# Tuning a minibinder against magnesium-dependent phosphatase-1

The target was magnesium-dependent phosphatase-1 from Tetranychidae.

Target sequence: MKLTSLLRAAGKPRLAMIDLDFTLWPWGVDKFKMVPPYFKKDDGVYDSKGVKMEPFPEAEKALRLIKEHGIDLAAVSRSYYYHGGPVLLFYYGWSELFAHQEVFPARKTHHVTKLHEATGIPYSEMLLFDDEKRNIDDLSPLGVHCVEVNPNQGLTLNLVKKALESFGQLSGDQQQRAKIAG

Starting binder sequence: MKKDKEDMDKEEIEKLKKDVEDFKEKLKKLYEKAKSSGDKSELNQKFIKLYPMMIKNLDSFLDYLSE

Predicted complex (target, then binder):
């Protein structure tokens, strides 16, 4: 790898961690508003009561935009219904977009630690999209670049574009602050 | 969120580990049937391909519960 490629990589995240509920779709799988089991039909995904389960309209395009920048995706979820999110990713055809899935009911510091251990990616090179402030509050002190998602809109193209632009600036500021503190 | 692992007693943790292990076994049986079925549907083929990732996630959950 050339030195210039390393410097460019330092200006973008190597991993984008994506919350599921209220980030990719407008419900919480462990609240059972959509009643499991879920079914894939020719025209979409349905819950057990026949209600169509539609993700946020820009979710897929936003995920693909992140991947187009050469950034790996990880699904991260605290859901007690640990089947639900992975099944939906599979039915929507999004499972192959994700290099990693970490779905278990814990504070997301556990998910991020497992991803760090599995990949060697520093926390400062990780980006989080999450609709819950508590997750942002837990991960920001580790050096993860956190982006709050509006739970009424979910993940959008505009949010991804702004997050990637902001990451380059904030990553530079974090490096400068570490030098000053040292 | 209702409970973190720290709020669960040992019996609750063991029950959850058992549930996850049972689900892994159900997925394994589904995987074996999918491979042997001759079903060439896109959904079945994608399930076969993604099964290792599904298992890896469940192993991550079991690892967390064992910490």
């Amino acid at each position: 790898m050339k030195l210039t490629s390393l410097l460019r990589a330092a200006g973008k995240p190597r991993l984008a961690m994506i919350d599921l509920d209220f980030t990719l779709w407008p419900w919480g799988v462990d609240k059972f508003k959509m009643v499991p089991p879920y079914f894939k039909k020719d025209d979409g995904v349905y819950d057990s009561k026949g209600v169509k389960m539609e993700p946020f309209p820009e979710a897929e395009k936003a995920l693909r935009l992140i991947k187009e920048h050469g950034i790996d995706l990880a699904a991260v979820s605290r859901s007690y219904y640990y089947h639900g999110g992975p099944v939906l990713l599979f039915y929507y055809g999004w499972s192959e977009l994700f290099a990693h899935q970490e779905v278990f009911p814990a504070r997301k510091t556990h998910h991020v630690t497992k991803l760090h251990e599995a990949t060697g990616i520093p926390y400062s090179e990780m980006l989080l999209f999450d609709d819950e402030k508590r997750n942002i509050d837990d991960l920001s002190p580790l050096g993860v670049h956190c982006v709050e998602v509006n739970p009424n809109q979910g993940l959008t193209l505009n949010l991804v574009k702004k997050a990637l632009e902001s990451f380059g600036q904030l990553s530079g500021d974090q490096q400068q602050r570490a030098k000053i503190a040292g | 969120m209702k409970k973190d692992k720290e709020d669960m007693d040992k019996e609750e943790i063991e029950k959850l580990k058992k549930d996850v292990e049972d689900f892994k076994e159900k997925l394994k049986k589904l995987y074996e049937k999918a491979k042997s079925s001759g079903d060439k549907s896109e959904l079945n083929q994608k399930f076969i391909k993604l099964y290792p990732m599904m298992i890896k996630n469940l192993d991550s959950f079991l690892d967390y519960l064992s910490e």

All structures and binding changes described here came from a computational model that assessed predicted interfaces, and none was measured.

## V20F

Relative to the starting design, V20F was predicted to weaken the association with the target greatly. V20, in the binder's first helix, had rested against target Y82, and with phenylalanine there the model found no reliable binding arrangement. The larger ring may not have fitted the space beside Y82.

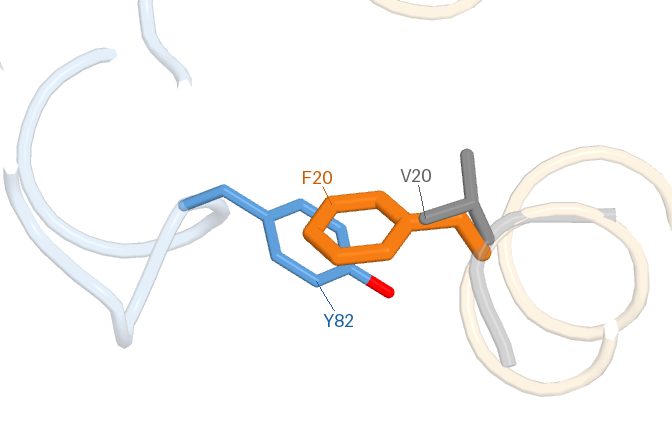
V20F beside target Y82, overlaid on the earlier pose, with the old side chain gray, the new one orange and target residues blue. Dashes in these pictures mark polar contacts in a single prediction; a bond that most other predictions lack is treated as absent in the text.

## D4Y, V20I and F23N

For predicted binding, D4Y, V20I and F23N together were roughly neutral. In the binder's N-terminal loop, D4 had formed a salt bridge with target R78. Y4 hydrogen-bonded to R78 instead and lay against target Y80, P105 and A106.

In the first helix, I20 only grazed target Y82. N23 hydrogen-bonded to target Y82 and H83, both of which F23 had packed against, and still leaned on H83. Binder K2 also came near the like-charged target K31. Gains and losses may have cancelled, and the starting design was kept.

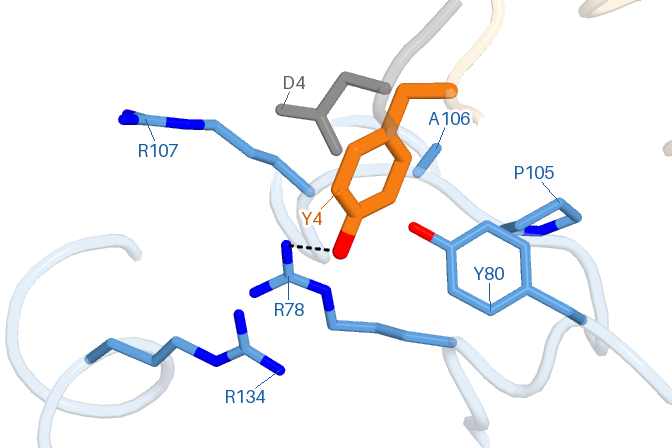
D4Y with target R78, Y80, P105 and A106.

## D4S, F47K and E67Q

Given D4S, F47K and E67Q, the model expected diminished binding. S4 gave up the salt bridge to target R78 and only brushed Y80. In the second helix, F47 had packed against target F90, which K47 hardly reached. The terminal residue 67 stayed marginal to target H110. Binder V20 also lost target Y82, and binder L50 lost target S95. Giving up both an ion pair and an aromatic contact plausibly accounted for the decline.

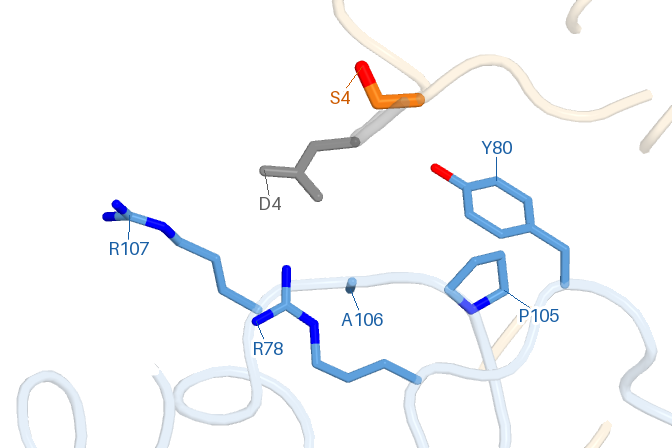
D4S with target R78, Y80, P105 and A106.

## K5Y, K46S and K56E

Predicted affinity for the candidate carrying K5Y, K46S and K56E fell steeply, and no dependable complex emerged. The binder's lysines had made only glancing contacts: K5 with target P105, K46 with F90, G93 and E96, and K56 with H100. Those contacts did not explain so large a loss, although the replacements did make the binder considerably more negative.

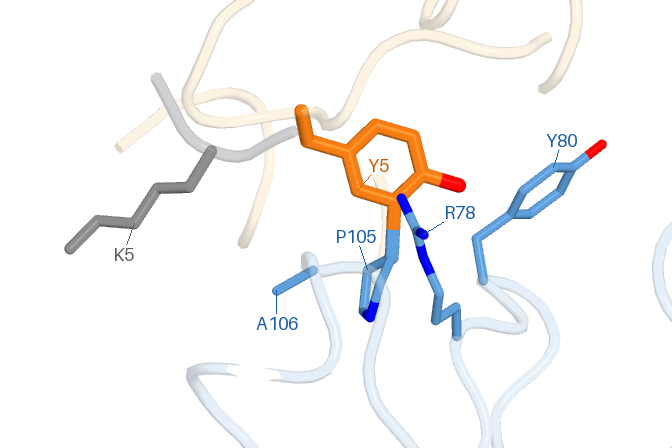
K5Y near target R78, Y80, P105 and A106.

## K3I and K46V

Relative to the best design so far, still the starting one, K3I and K46V weakened the modelled association. Both turned a marginal lysine contact into nonpolar packing, I3 against target Y80 and V46 against target F90 and Y91.

However, the binder shifted. Its E42 met target K40 and Y91, and its L43 moved from target F90 to F39. The salt bridge from binder D4 to target R78 disappeared, as did the contact of binder V20 with target Y82. The new packing apparently did not repay those losses.

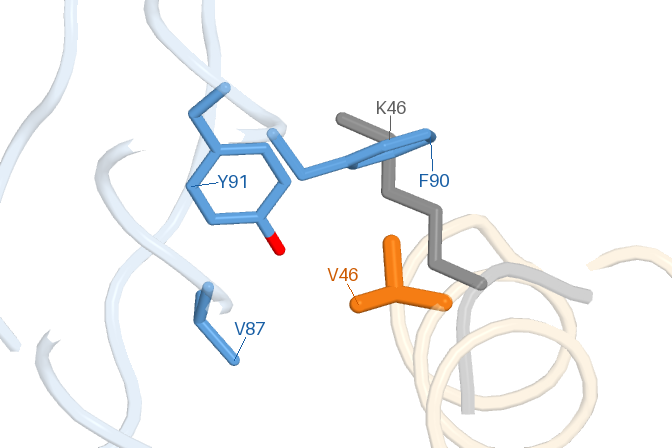
K46V with target V87, F90 and Y91, the old binder overlaid on the new pose.

## K2R, N57D and D63Y

For predicted binding, K2R, N57D and D63Y were strongly detrimental, leaving the binder without a credible placement. K2 had only skimmed target Y80, but the other replacements struck polar contacts of the second helix. N57 had lain against target Q101 and hydrogen-bonded to the backbone of V103, while D63 had paired with target K114. Aspartate lacks asparagine's side-chain hydrogen-bond donor, and tyrosine cannot form a salt bridge, so either replacement could have contributed.

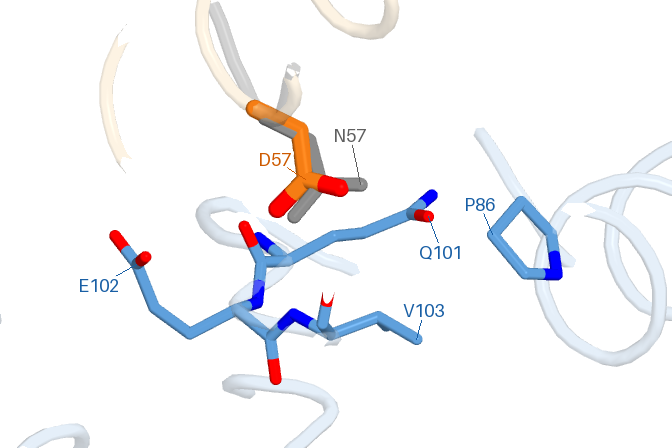
N57D with target P86, Q101, E102 and V103, overlaid on the earlier pose.

## M1I, L43R and M53S

Given M1I, L43R and M53S, the model expected greatly diminished binding and could not settle on a complex. Binder M1 had made no persistent contact, whereas L43 had packed against target F90 and M53 against target Q101. Placing a charge beside F90 and shortening the side chain over Q101 probably undermined the second helix's packing, though the effects could not be separated.

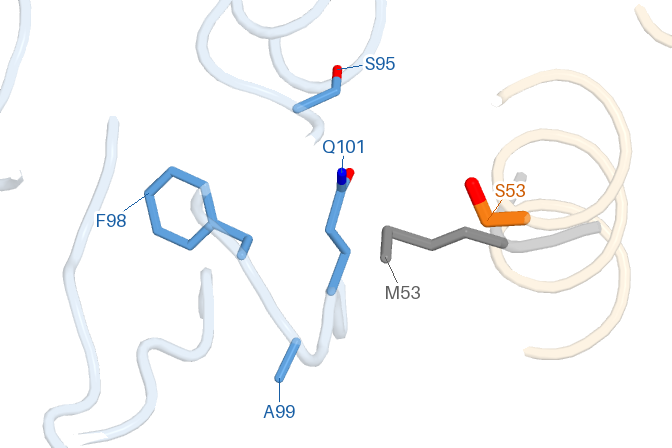
M53S with target S95, F98, A99 and Q101.

## D4M

Predicted affinity for the D4M variant went up. Methionine abandoned the salt bridge with target R78 and settled against Y80 and A106. Binder K2 gained a hydrogen bond to the backbone of target D30, while binder F23 lost its contact with target Y82.

Because this replacement came alone, it showed that the salt bridge was dispensable. An exposed ion pair competes with water, and a flexible nonpolar chain may have gained more by covering the neighbouring surface. This candidate became the best design so far.

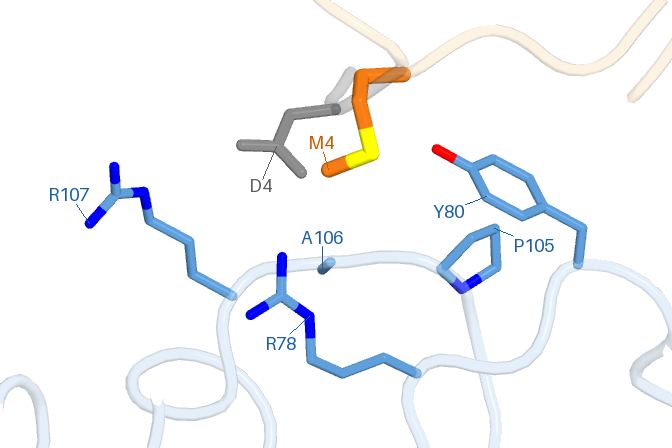
D4M with target R78, Y80, P105 and A106.

## L50Q and F61Y

Relative to the best design so far, L50Q and F61Y strengthened the predicted association. Both lay in the second helix. L50 had touched target F90 and S95, and Q50 retained S95, a polar neighbour that could suit an amide. Y61 preserved the ring contacts of F61 with target Y82, F104 and P105.

Elsewhere, binder M4 reached target P105, L43 reached target Y91, and K46 closed onto target F90. The gain may have reflected better seating overall, and neither replacement could be credited alone. Both were carried forward with D4M.

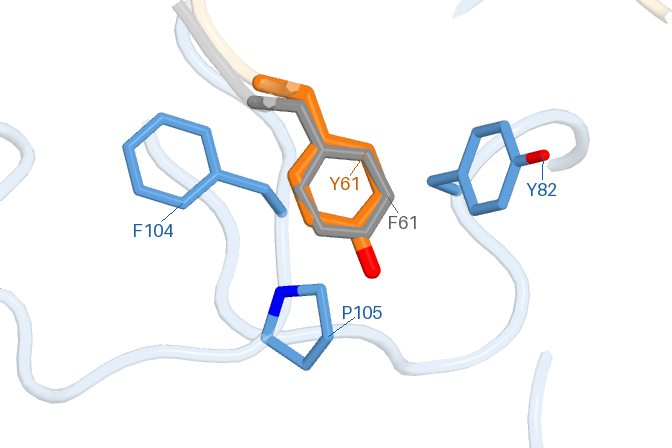
F61Y with target Y82, F104 and P105.

## V20S, Q50E and Y61N

For predicted binding, V20S, Q50E and Y61N were severely detrimental, and no trustworthy arrangement was found. Binder V20 and Y61 had both rested on target Y82, with Y61 also covering F104 and P105. Small polar side chains would probably have left that patch poorly covered. Q50E also put a negative charge by target S95, next to the acidic E96.

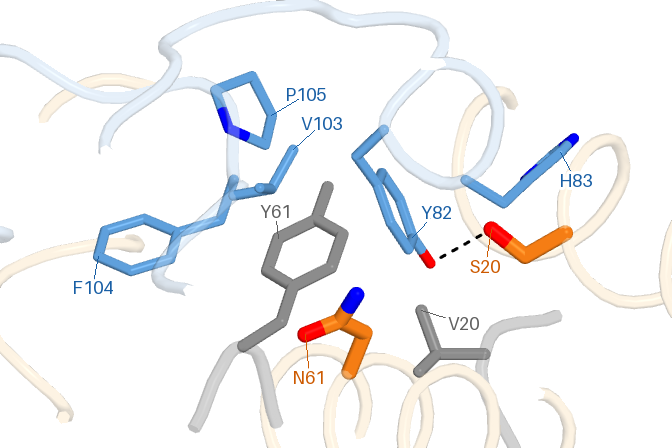
Y61N and V20S with target Y82, H83, F104 and P105.

## L58M, Y61R and D63P

Given L58M, Y61R and D63P, the model expected far poorer binding and produced no convincing complex. Binder L58 had packed against target Y82, and methionine was a fairly mild substitute. Arginine, however, replaced the ring that had sat among target Y82, F104 and P105 with a charged chain. Proline removed the partner of target K114 and could have distorted the second helix. The individual costs remained unknown.

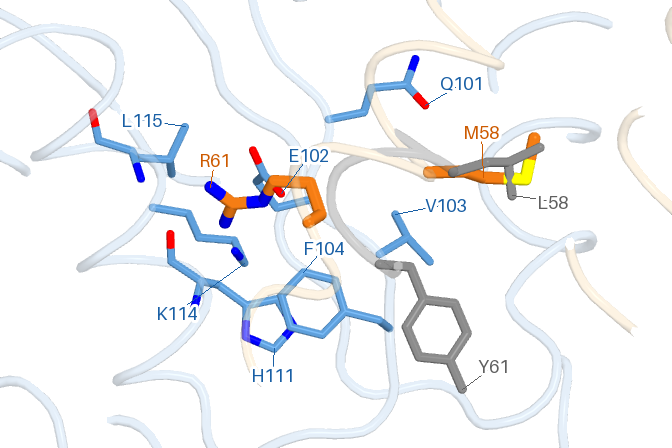
Y61R and L58M with target residues including E102, V103, F104 and K114, overlaid on the earlier pose.

## M53L, K56R and D59E

Predicted affinity for the candidate with M53L, K56R and D59E rose. In the second helix, M53 had contacted target Q101, and L53 extended this to H100 on the same strand. Position 56 exchanged a faint contact with target H100 for one with A99, and position 59 still had no lasting partner. Binder L43 lost target Y91, and binder K46 loosened from target F90.

Leucine's wider contact was a plausible cause, as was glutamate's greater tendency to form helices, but neither was tested alone. All three replacements joined the best design so far.

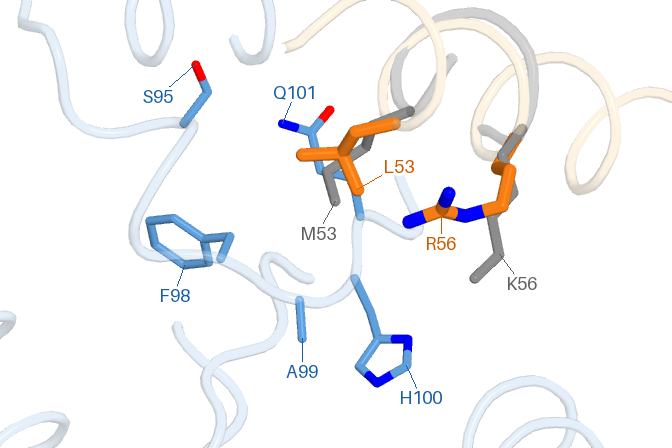
M53L and K56R with target A99, H100 and Q101.

## M4W and S60Y

Relative to the best design so far, M4W and S60Y sharply weakened the predicted association, leaving the binder's position unresolved. Binder M4 had fitted against target Y80, P105 and A106, and binder S60 had hydrogen-bonded to target E102. Either large ring might have crowded its site. Tyrosine had been accommodated at position 4 earlier, which cast some suspicion on position 60, although tryptophan is bulkier still.

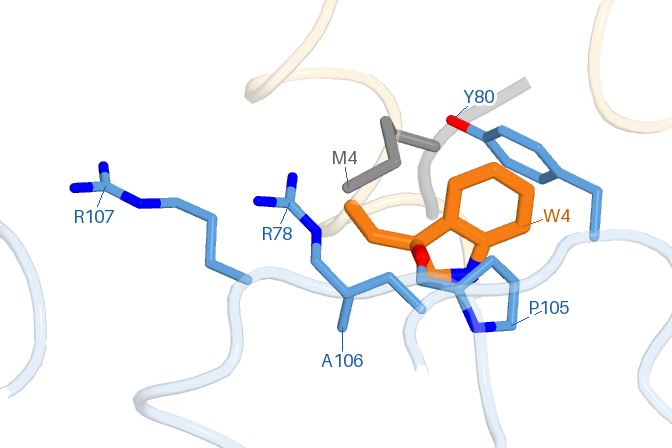
M4W with target R78, Y80, P105 and A106.

## Q50L and S60L

For predicted binding, Q50L and S60L were highly detrimental. The restored L50 lay against target V87 and F90, whereas Q50 had contacted S95 and E96. L60 packed against target E102, F104 and K114 but could not hydrogen-bond to E102.

Binder K3 gained a backbone hydrogen bond to target Y80, and K46 gained target F90 and Y91. Meanwhile, binder M4, V20 and L43 lost target P105, Y82 and K40, respectively. Covering an acidic group with leucine may have been costly, but the reversal at position 50 could also have mattered.

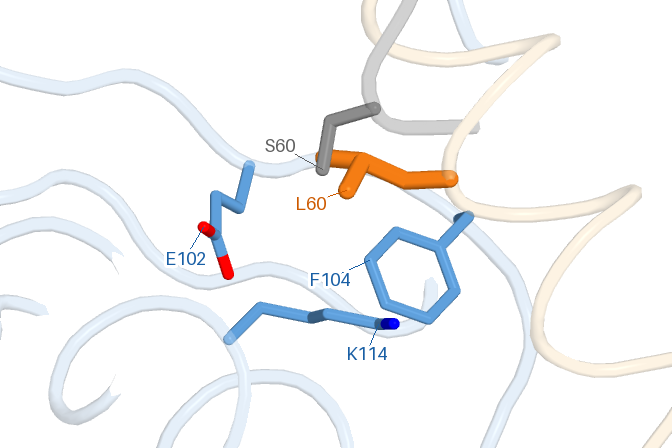
S60L with target E102, F104 and K114.

## M4E, K46H and E67L

Given M4E, K46H and E67L, the model expected much diminished binding. E4 formed salt bridges with target R78 and R134 in place of methionine's contacts with Y80, P105 and A106. H46 sat more closely on target F90 than lysine had. L67 lost the salt bridge that E67 had by then formed with target K114, and only brushed H110.

The binder shifted, bringing its F23 onto target Y82 and its S60 onto target F104, while its V20 left Y82 and its L43 left target K40 and F90. The new ion pairs did not appear to offset the lost contacts.

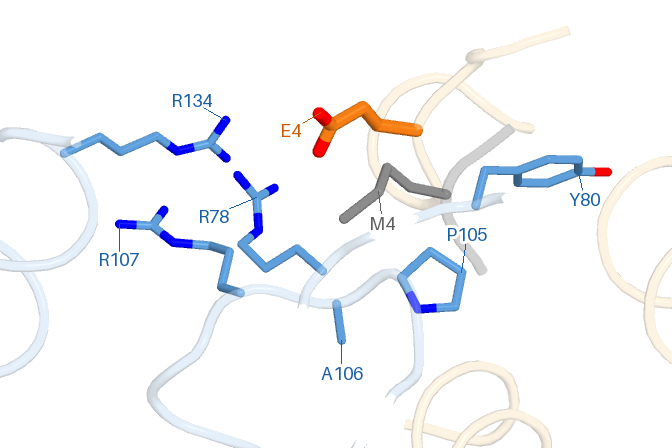
M4E with target R78, Y80, P105, A106 and R134.

## K46N and Y64F

Predicted affinity for the variant with K46N and Y64F dropped substantially. Near the end of the second helix, F64 kept the contacts of Y64 with target F104, A106 and H110. N46 grazed target F90 as lysine had, but no longer approached E96, and binder L43 lost target K40. These modest changes did not explain the size of the drop. The lysine's charge or the tyrosine's hydroxyl may have mattered more than the contacts suggested.

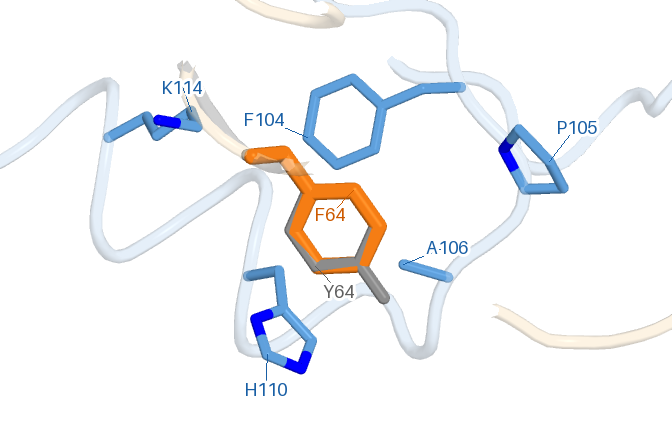
Y64F with target F104, A106 and H110.

## F47Y

Relative to the best design so far, F47Y weakened the predicted association. Y47 still packed against target F90, but its neighbours rearranged. Binder L43 lost target K40 and F90, while K46 gained F90. Binder Q50 left target S95 for F90 and a hydrogen bond to the backbone of P86. With no other replacement present, the added hydroxyl appeared to have unsettled the packing around F90.

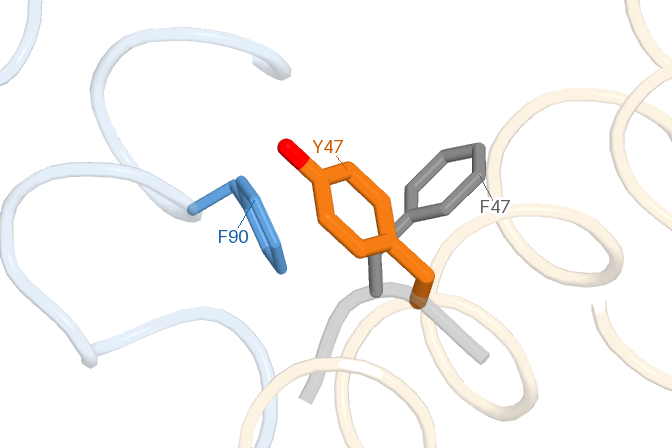
F47Y with target F90.

## The resulting design

The best design overall carried D4M, L50Q, M53L, K56R, D59E and F61Y. It was predicted to bind far better than the starting design, with a confidently modelled interface.

Final binder sequence: MKKMKEDMDKEEIEKLKKDVEDFKEKLKKLYEKAKSSGDKSELNQKFIKQYPLMIRNLESYLDYLSE

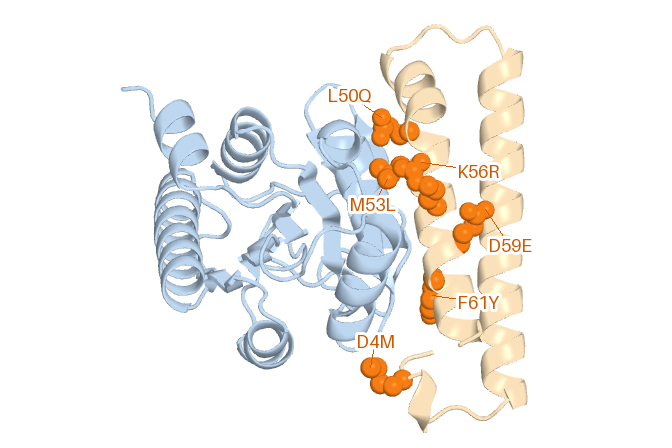
The whole final complex, with the target pale blue, the binder pale orange and side chains that differ from the start as orange spheres.

## What this target wanted from a binder

The predictions favored nonpolar cover for the target's aromatic patches. Binder V20, L58 and an aromatic ring at 61 met target Y82, with F23 on neighbouring H83. Binder Y61 and Y64 covered target F104 and the adjoining loop, while L43, F47 and M54 gathered around target F90. At binder position 4, methionine against target Y80, P105 and A106 was preferred to aspartate paired with R78.

The favored design also kept well-placed polar partners: binder N57 for the backbone of target V103, a small hydroxyl at 60 for target E102, and acids at 63 and 67 for target K114. Q50 by target S95 and E96, and L53 over target H100 and Q101, were favored as parts of combined replacements.

The clearest things to avoid, each tested alone, were phenylalanine at binder position 20 and tyrosine at 47. Less certainly, since other replacements came with them, the predictions disfavored charges at 43, 47 or 61, loss of the ring at 61, bulk at 60, proline in the second helix and removal of K46.